Target, a peptidase C39 domain-containing protein from Candidatus Pacearchaeota: MMVQIPYYEQETNYTCGPACMRMVLGSLGIKKSEKQITKLIGTNKIRGTNHRDFLSVVEKYKLRYSVQREATIDELKYFYKNHYKIIVCYFHPTEKIGHYAVVRKLTPTKITLMDPVDGPNKTYSLSYFQKIWSSRKTYNKERSWLMAIRN

Starting binder, a nanobody (VHH) numbered sequentially along its chain: QVQLVESGGGLVQPGGSLRLSCAASGSTDDILNRGWYRQAPGKQRELVAHILPLGRARYADSVKGRFTISRDNAKNTVYLQMNSLKPEDTAVYYCNENWNFYESDEGPVVGRDSSWGQGTQVTVSS

The predicted pose of the binder on its target:
């Protein structure tokens, strides 16, 4: 199922976290610039955005959230089915760094990401995504991390 | 508003077993995160076990291998099977329900707007 999420490209090489949160907030009717979100989160060019940094945003706006480590594909599908906006952290195969993206669409075999670098329709097979999602080369070196957010 | 009711506590000898239940009244919502915490006299409330919507569980180190958390979403009920009970397991046991969940590298963190039951006493004594 397709979710209507506004696409925003990251404005710097280290702001994929703020860009993803901007997309999520926009889909919930909360309009903020990347710079406003970067300041709220504390993103910087040395460490980017750590997983826990997102909490400041969801607490500020009183959003419901589930932040999970070592999540399964079935759990990812469960949150998608339940209309959560989902940020994932995975090892980007071209940039070779931890990277955030927003889940746009899930089918039984494919994931489509709104990716702050690769555009609004970056698609992987789920089996390949699971490999790059479960890598310890992500932010905080955590495997299969997700943050699910809703009103 | 969800009301949580614990049951199954009591007095048991060391090595014994108890099964705690936590029934939630009101609408069923399988997405809610549920768990068991305990508080001994003079101590802070501590995590015992946590269970995610699809059944993946986390345990405090002190209870691993002895306690099992499970959930029955059709009955809106969470269970804690406690085996090989020890005197240090003596506490009031509280069930917890929360829309919000955050798992840190040091374990689950109690989220904003948690709902708690009234508690059930477990006493492990000769």
């Amino acid at each position: 199922m397709m979710v209507q999420i506004p696409y925003y490209e990251q404005e710097t090489n280290y702001t994929c976290g703020p860009a993803c949160m901007r997309m999520v907030l926009g889909s919930l009717g909360i309009k903020k610039s990347e710079k406003q979100i970067t300041k709220l989160i504390g993103t910087n060019k040395i460490r980017g955005t750590n997983h826990r940094d997102f909490l400041s945003v969801v607490e500020k706006y009183k959003l419901r959230y589930s932040v999970q480590r070592e999540a399964t594909i079935d759990e990812l599908k469960y949150f998608y089915k339940n209309h959560y906006k989902i940020i994932v952290c995975y090892f980007h195969p071209t940039e070779k760094i931890g990277h955030y993206a927003v889940v746009r669409k899930l089918t039984p075999t494919k994931i489509t990401l709104m990716d702050p670098v690769d555009g609004p329709n970056k698609t992987y097979s789920l089996s390949y995504f699971q490999k790059i999602w479960s890598s310890r080369k992500t932010y905080n070196k955590e495997r299969s991390w997700l943050m699910a957010i809703r009103n | 508003q969800v009301q949580l009711v614990e049951s199954g506590g009591g007095l048991v000898q060391p090595g014994g077993s108890l099964r705690l239940s936590c029934a939630a009244s009101g609408s069923t919502d399988d997405i809610l995160n549920r768990g068991w915490y305990r508080q001994a006299p003079g101590k802070q409330r501590e995590l015992v076990a946590h269970i995610l919507p699809l059944g993946r569980a986390r345990y405090a180190d002190s209870v691993k291998g002895r306690f099992t958390i499970s959930r029955d979403n059709a009955k809106n009920t969470v269970y804690l099977q406690m085996n090989s009970l020890k005197p240090e397991d003596t506490a009031v046991y509280y069930c917890n329900e929360n829309w919000n969940f955050y798992e840190s590298d040091e374990g689950p963190v109690v989220g904003r707007d948690s709902s708690w039951g009234q508690g059930t006493q477990v006493t492990v004594s000769s």

The site centered on a target strand, Arg64 to Gln68, which paired with the backbone of the binder's CDR3. Beside it, CDR1 and CDR2 met the target helix bearing Glu75 and Tyr78, while CDR3 also reached a helix bearing Arg52, Leu55 and Glu59. All structures and outcomes here were model predictions, not experimental results. Each design was built on the best binder so far, called the parent sequence.

## Design 1

Arg56→Lys with Arg112→His lowered predicted affinity. In CDR2, Arg56 had formed a salt bridge with target Glu75 and hydrogen bonds to Gln68 and the Arg69 backbone; lysine bonded only to the Glu70 backbone. In CDR3, His112 reduced a salt bridge with target Glu59 to a hydrogen bond. Either loss could have mattered.

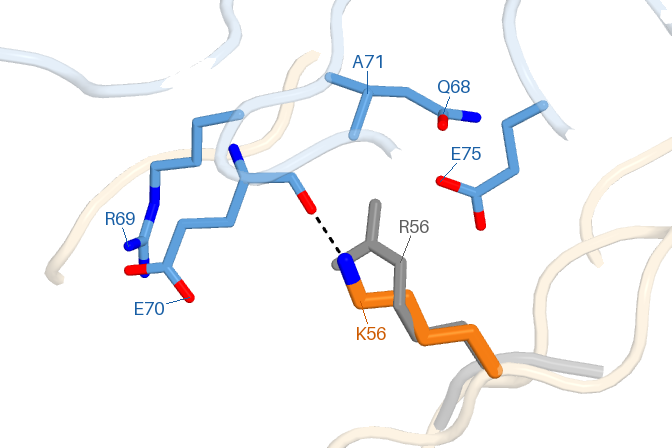
Arg56→Lys near target Gln68, Arg69, Glu70 and Glu75, with the old side chain gray, the new one orange and target residues blue. In every panel, a dashed line is a polar contact in that particular model; a bond that most other predictions lack is treated as absent in the text.

## Design 2

Relative to the parent sequence, Arg58→Lys with Asp105→Pro gave an equivalent predicted binder. Both positions had only grazed the target. Lys58 in CDR2 made no lasting contact, while Pro105 in CDR3 settled against target Arg69. The pair was not kept.

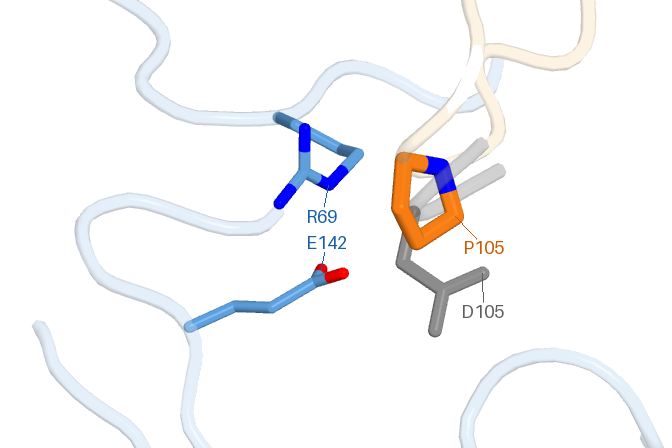
Asp105→Pro beside target Arg69 and Glu142.

## Design 3

Leu52→His, Pro53→Asp, Leu54→His and Trp99→Glu together likely disfavored complex formation. The new CDR2 residues hydrogen-bonded to target Gln68, Tyr78 and Glu75, respectively, but Arg56 lost its bond to Gln68. Glu99 in CDR3 lay against target Arg64 without forming a salt bridge. Burying polar groups costs hydration energy, which the new bonds may not have repaid.

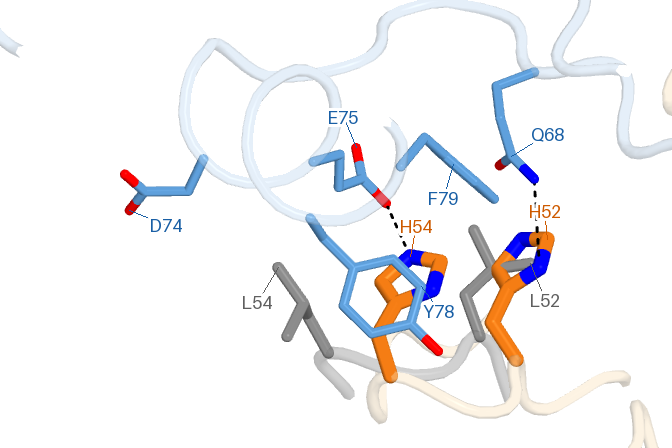
Leu54→His and Leu52→His near target Gln68, Asp74, Glu75 and Tyr78.

## Design 4

With Ile31→Met, Arg56→His, Tyr102→Pro and Arg112→Gly, predicted engagement with the target faded sharply. No reliable binding arrangement emerged. Both arginine salt bridges were forfeited, along with the side chains that had touched target Tyr78, Asn82 and Tyr84 (Ile31, CDR1) and Arg52, Leu55 and Val67 (Tyr102, CDR3). No single mutation could be blamed.

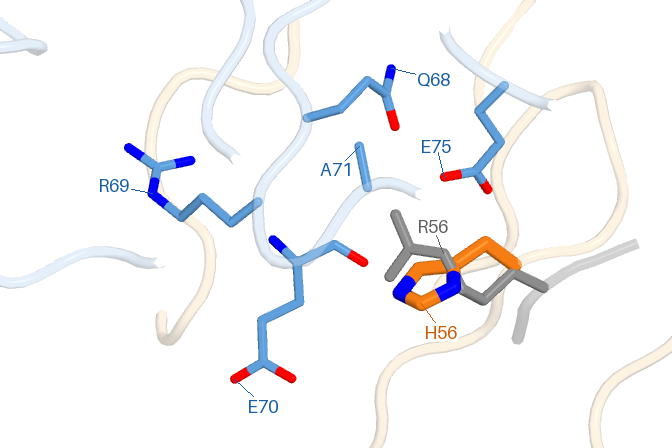
Arg56→His near target Gln68, Arg69 and Glu75.

## Design 5

With Tyr102→Phe and Arg112→Gly in place, the binder was predicted to underperform the parent sequence. Phe102 preserved the ring's contacts with target Arg52, Leu55 and Val67, whereas Gly112 gave up Glu59, Lys62 and Leu63. The contacts pointed toward position 112, although the missing tyrosine hydroxyl could also have contributed.

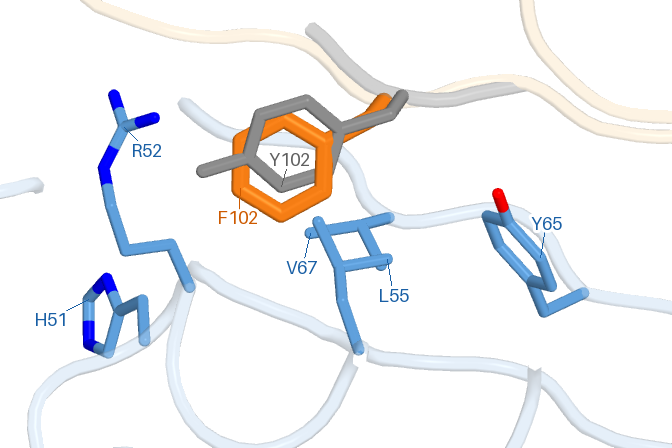
Tyr102→Phe among target Arg52, Leu55 and Val67.

## Design 6

Where Ile31→Thr and Trp99→Tyr were made, predicted affinity was preserved. Thr31 kept isoleucine's neighbors on the target, trading a backbone hydrogen bond to Tyr78 for a bond to Tyr84. Tyr99 rested against target Arg64 as tryptophan had, suggesting that a smaller ring sufficed. A new salt bridge from binder Asp29 to target Arg150 brought no net gain, and the parent sequence stayed.

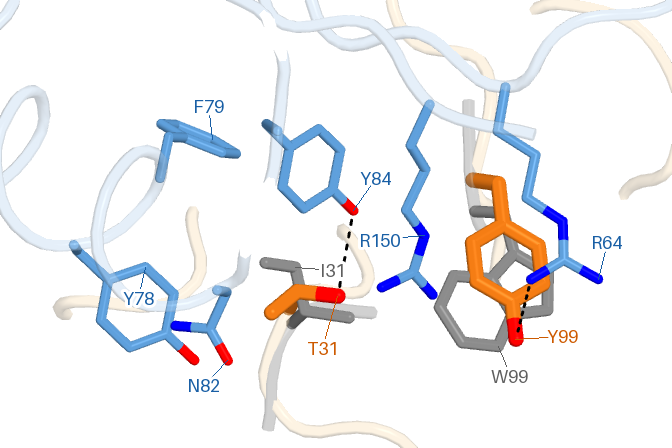
Ile31→Thr and Trp99→Tyr with target Arg64, Tyr78, Asn82 and Tyr84.

## Design 7

Ile31→Leu, Tyr102→Pro, Ser104→Thr and Asp105→Asn brought predicted affinity down. Leu31 kept the same neighbors but lost its backbone bond, Thr104 met target Arg52, and Asn105 remained peripheral. Pro102 touched target Tyr65 in place of Arg52, Leu55 and Val67, and binder Glu103 lost its backbone pairing with Val67. Proline restricts the backbone and lacks an amide hydrogen, so it plausibly disturbed the strand pairing.

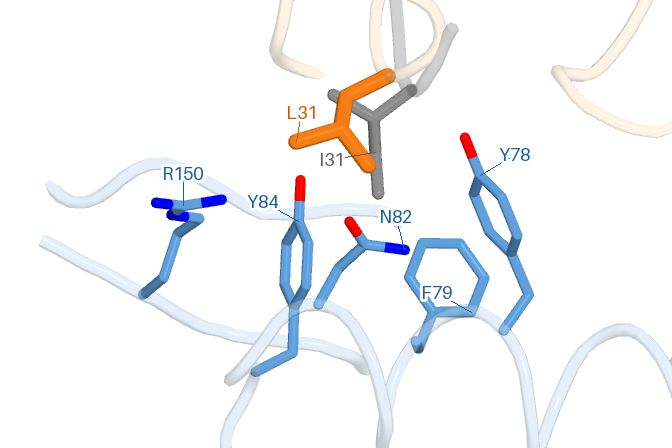
Ile31→Leu near target Tyr78, Asn82 and Tyr84.

## Design 8

Relative to the parent sequence, Glu103→Thr with Asp105→Gln gave a poorer predicted binder. Thr103 lost glutamate's backbone pairing with target Val67 and scarcely reached Arg69, and binder Phe101 came away from Ser66 and Gln68. New links from Gln105 to target Glu142 and from binder Glu106 to Arg52 apparently could not offset the loosened center.

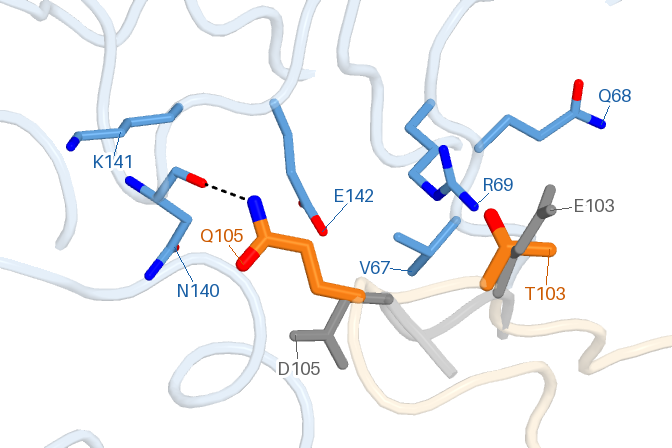
Glu103→Thr and Asp105→Gln near target Val67, Arg69 and Glu142.

## Design 9

Asp30→Gly, Ile31→Met, Trp99→Ile and Tyr102→Pro together likely disfavored complex formation strongly. The binder shifted, leaving Gly30 and Met31 only brushing target Tyr78, Ile99 off Arg64, and Pro102 with just a slight touch on Val67. Binder Asn100 and Phe101 lost their hydrogen bonds to the target's Tyr65 backbone. Disrupted strand pairing was again a plausible cause.

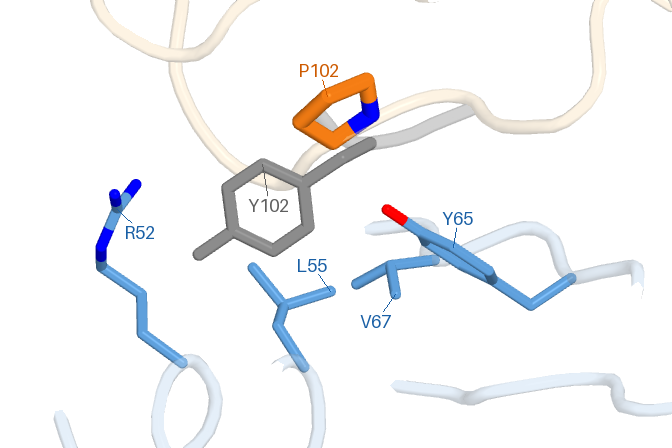
Tyr102→Pro near target Arg52, Leu55, Tyr65 and Val67.

## Design 10

The engagement of the Leu54→Phe, Phe101→Leu variant likely remained steady. Phe54 stayed against target Glu75 and Tyr78 but left Asp74. Leu101 lost the ring's contacts with target Ser66 and Gln68 yet retained backbone bonds to Tyr65 and Val67, suggesting that the backbone mattered most here. Neither mutation was kept.

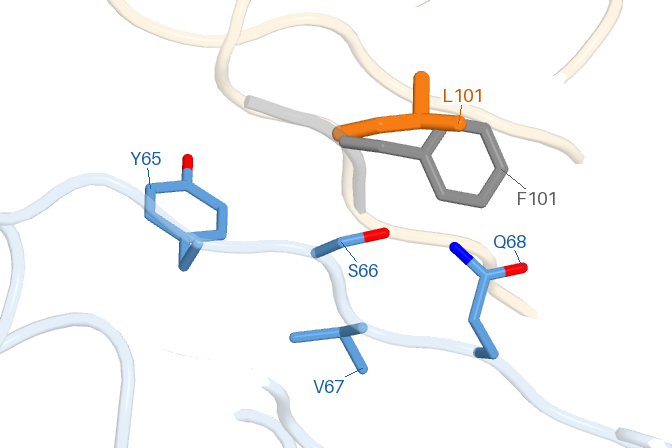
Phe101→Leu along target Tyr65, Ser66, Val67 and Gln68.

## Design 11

With Leu52→Gln and Arg56→Glu in place, the binder was predicted to fall far below the parent sequence. It could not be placed on the target with confidence. Leu52 had made only slight contact, whereas Arg56 had paired with target Glu75. Putting a negative charge opposite that glutamate was the likelier cause.

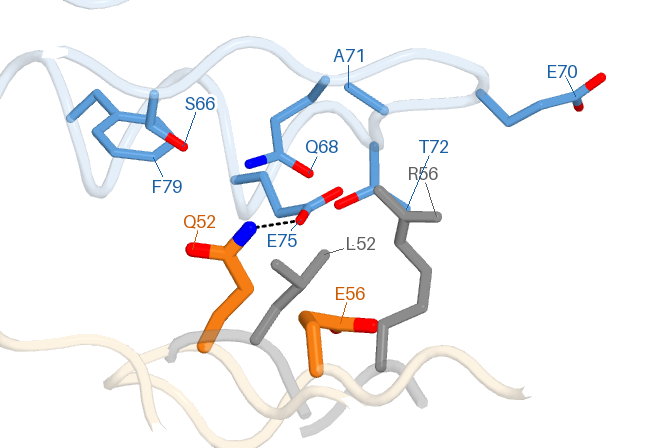
Arg56→Glu and Leu52→Gln near target Gln68, Glu70 and Glu75.

## Design 12

Where Trp99→Phe and Asp105→Pro were made, predicted affinity climbed. Phe99 kept an aromatic ring against target Arg64, Pro105 leaned on Arg69, and binder Arg58 gained a salt bridge with target Glu70. Pro105 had brought no net gain alongside Lys58 in design 2, so the benefit may have depended on Phe99 or on retaining Arg58. This design became the parent sequence.

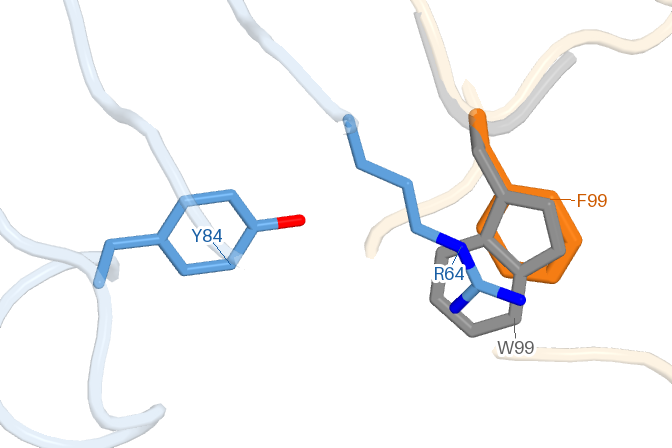
Trp99→Phe beside target Arg64 and Tyr84.

## Design 13

Arg56→Gln, Arg58→Asn, Gly111→Tyr and Arg112→Phe sent predicted affinity far down. Replacing the arginines removed salt bridges to target Glu75, Glu70 and Glu59, while Tyr111 in CDR3, like glycine, only skimmed Tyr65. The binder had probably lost too much charge complementarity with these acidic residues.

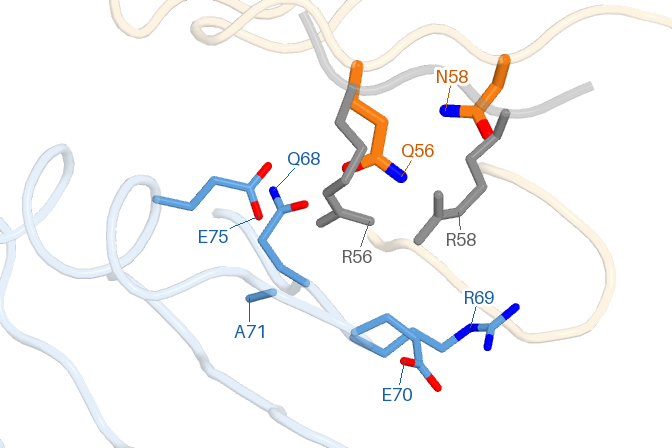
Arg56→Gln and Arg58→Asn near target Arg69, Glu70 and Glu75.

## Design 14

Relative to the parent sequence, Pro53→Ile, Arg58→Lys, Asn98→Ala and Asn100→Ser gave a better predicted binder. Ile53 stayed against target Tyr78, Ser100 kept asparagine's bond to the Tyr65 backbone, and position 98 remained out of contact. Elsewhere, binder Leu32 reached target Tyr84, Arg56 reached Thr72, and Glu103 bonded to the Arg69 backbone. Yet the salt bridges from positions 58 and 112 disappeared, so the contacts did not clearly explain the gain. All four mutations were carried forward.

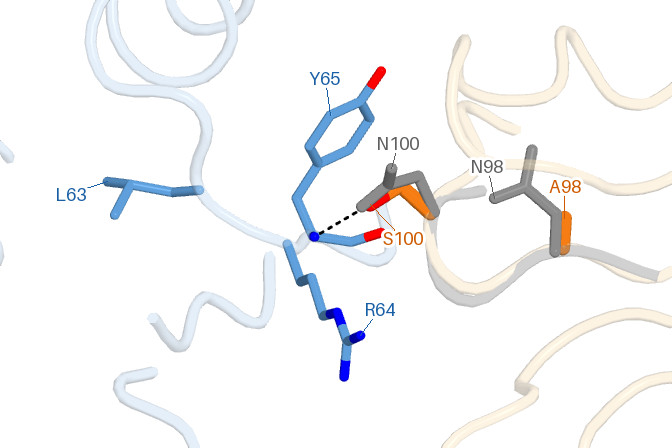
Asn100→Ser and Asn98→Ala near target Leu63, Arg64 and Tyr65.

## Design 15

Pro108→Val with Val109→Tyr likely favored complex formation. Neither CDR3 position had made lasting contact, and Val108 still made none. The longer Tyr109 hydrogen-bonded to target Glu59, which Arg112 had released, and binder Pro105 gained contact with target Lys141 and Glu142. Removing Pro108 may also have let the loop settle differently. Both mutations entered the parent sequence.

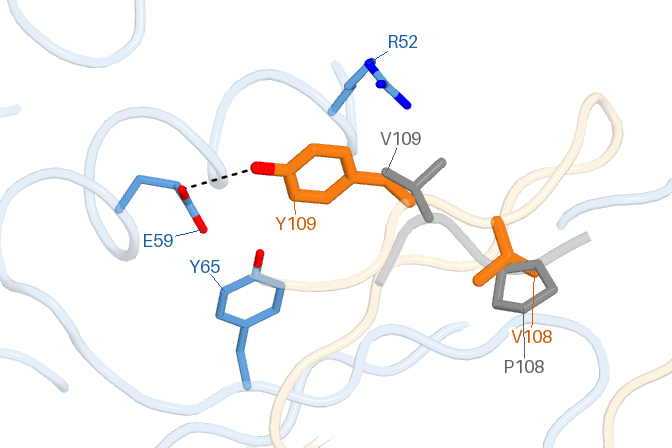
Val109→Tyr and Pro108→Val near target Arg52, Glu59 and Tyr65.

## Design 16

With Leu52→Ile, Leu54→Ser, Arg112→Gln and Asp113→Glu, predicted engagement faded. Ile52 stayed marginal, and position 112 was already out of contact. Ser54 hydrogen-bonded to target Glu75 but gave up leucine's contacts with Asp74 and Tyr78. That lost coverage perhaps outweighed a new salt bridge from Glu113 in CDR3 to target Arg64. The mutations were dropped.

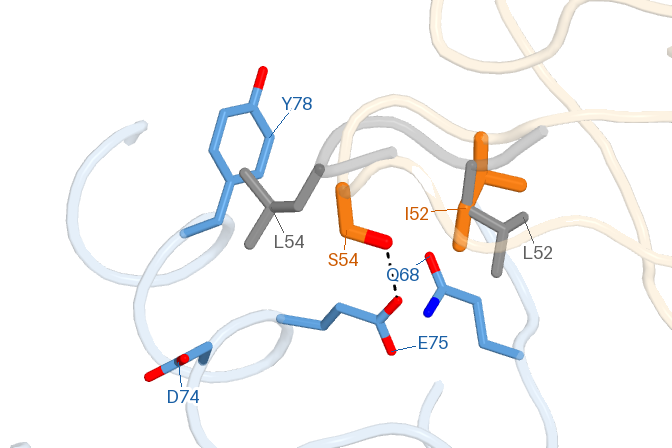
Leu54→Ser and Leu52→Ile near target Gln68, Asp74, Glu75 and Tyr78.

## The resulting binder

Design 15 was the best overall, combining its own mutations with those of designs 12 and 14. Its interface was modelled with confidence, and it was predicted to bind far better than the starting nanobody.

Its sequence: QVQLVESGGGLVQPGGSLRLSCAASGSTDDILNRGWYRQAPGKQRELVAHILILGRAKYADSVKGRFTISRDNAKNTVYLQMNSLKPEDTAVYYCNEAFSFYESPEGVYVGRDSSWGQGTQVTVSS

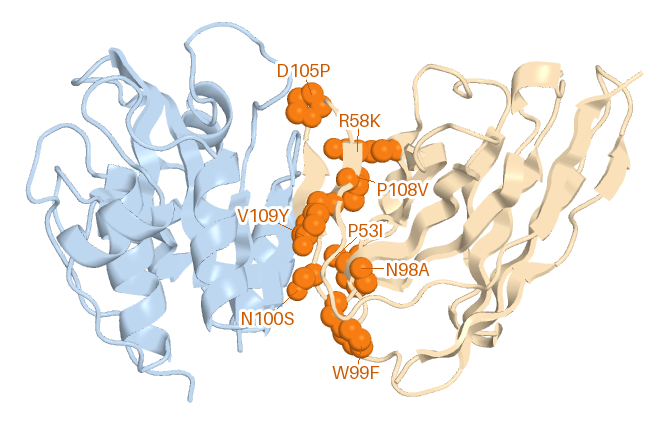
The whole final complex, with the target pale blue, the binder pale orange and side chains that differ from the start as orange spheres.

## What the target asks of a binder

The predictions favored intact backbone pairing of binder Phe101 and Glu103 with target Tyr65 and Val67. Leucine was tolerated at 101, while the best design used an aromatic ring at 102 against target Arg52 and Leu55, and glutamate at 103 against Arg69. They also favored arginine at 56 facing target Glu75, and nonpolar side chains at 53 and 54 over Tyr78.

Around this core, the favored combination placed an aromatic ring at 99 against target Arg64, proline at 105 against Arg69, Lys141 and Glu142, and tyrosine at 109 within reach of Glu59. The salt bridges from binder positions 58 and 112 proved dispensable in that setting.

Because mutations always came in groups, each preference remained an inference. The predictions argued against replacing Arg56, putting proline at 102, and trading nonpolar coverage at 54 for an extra hydrogen bond.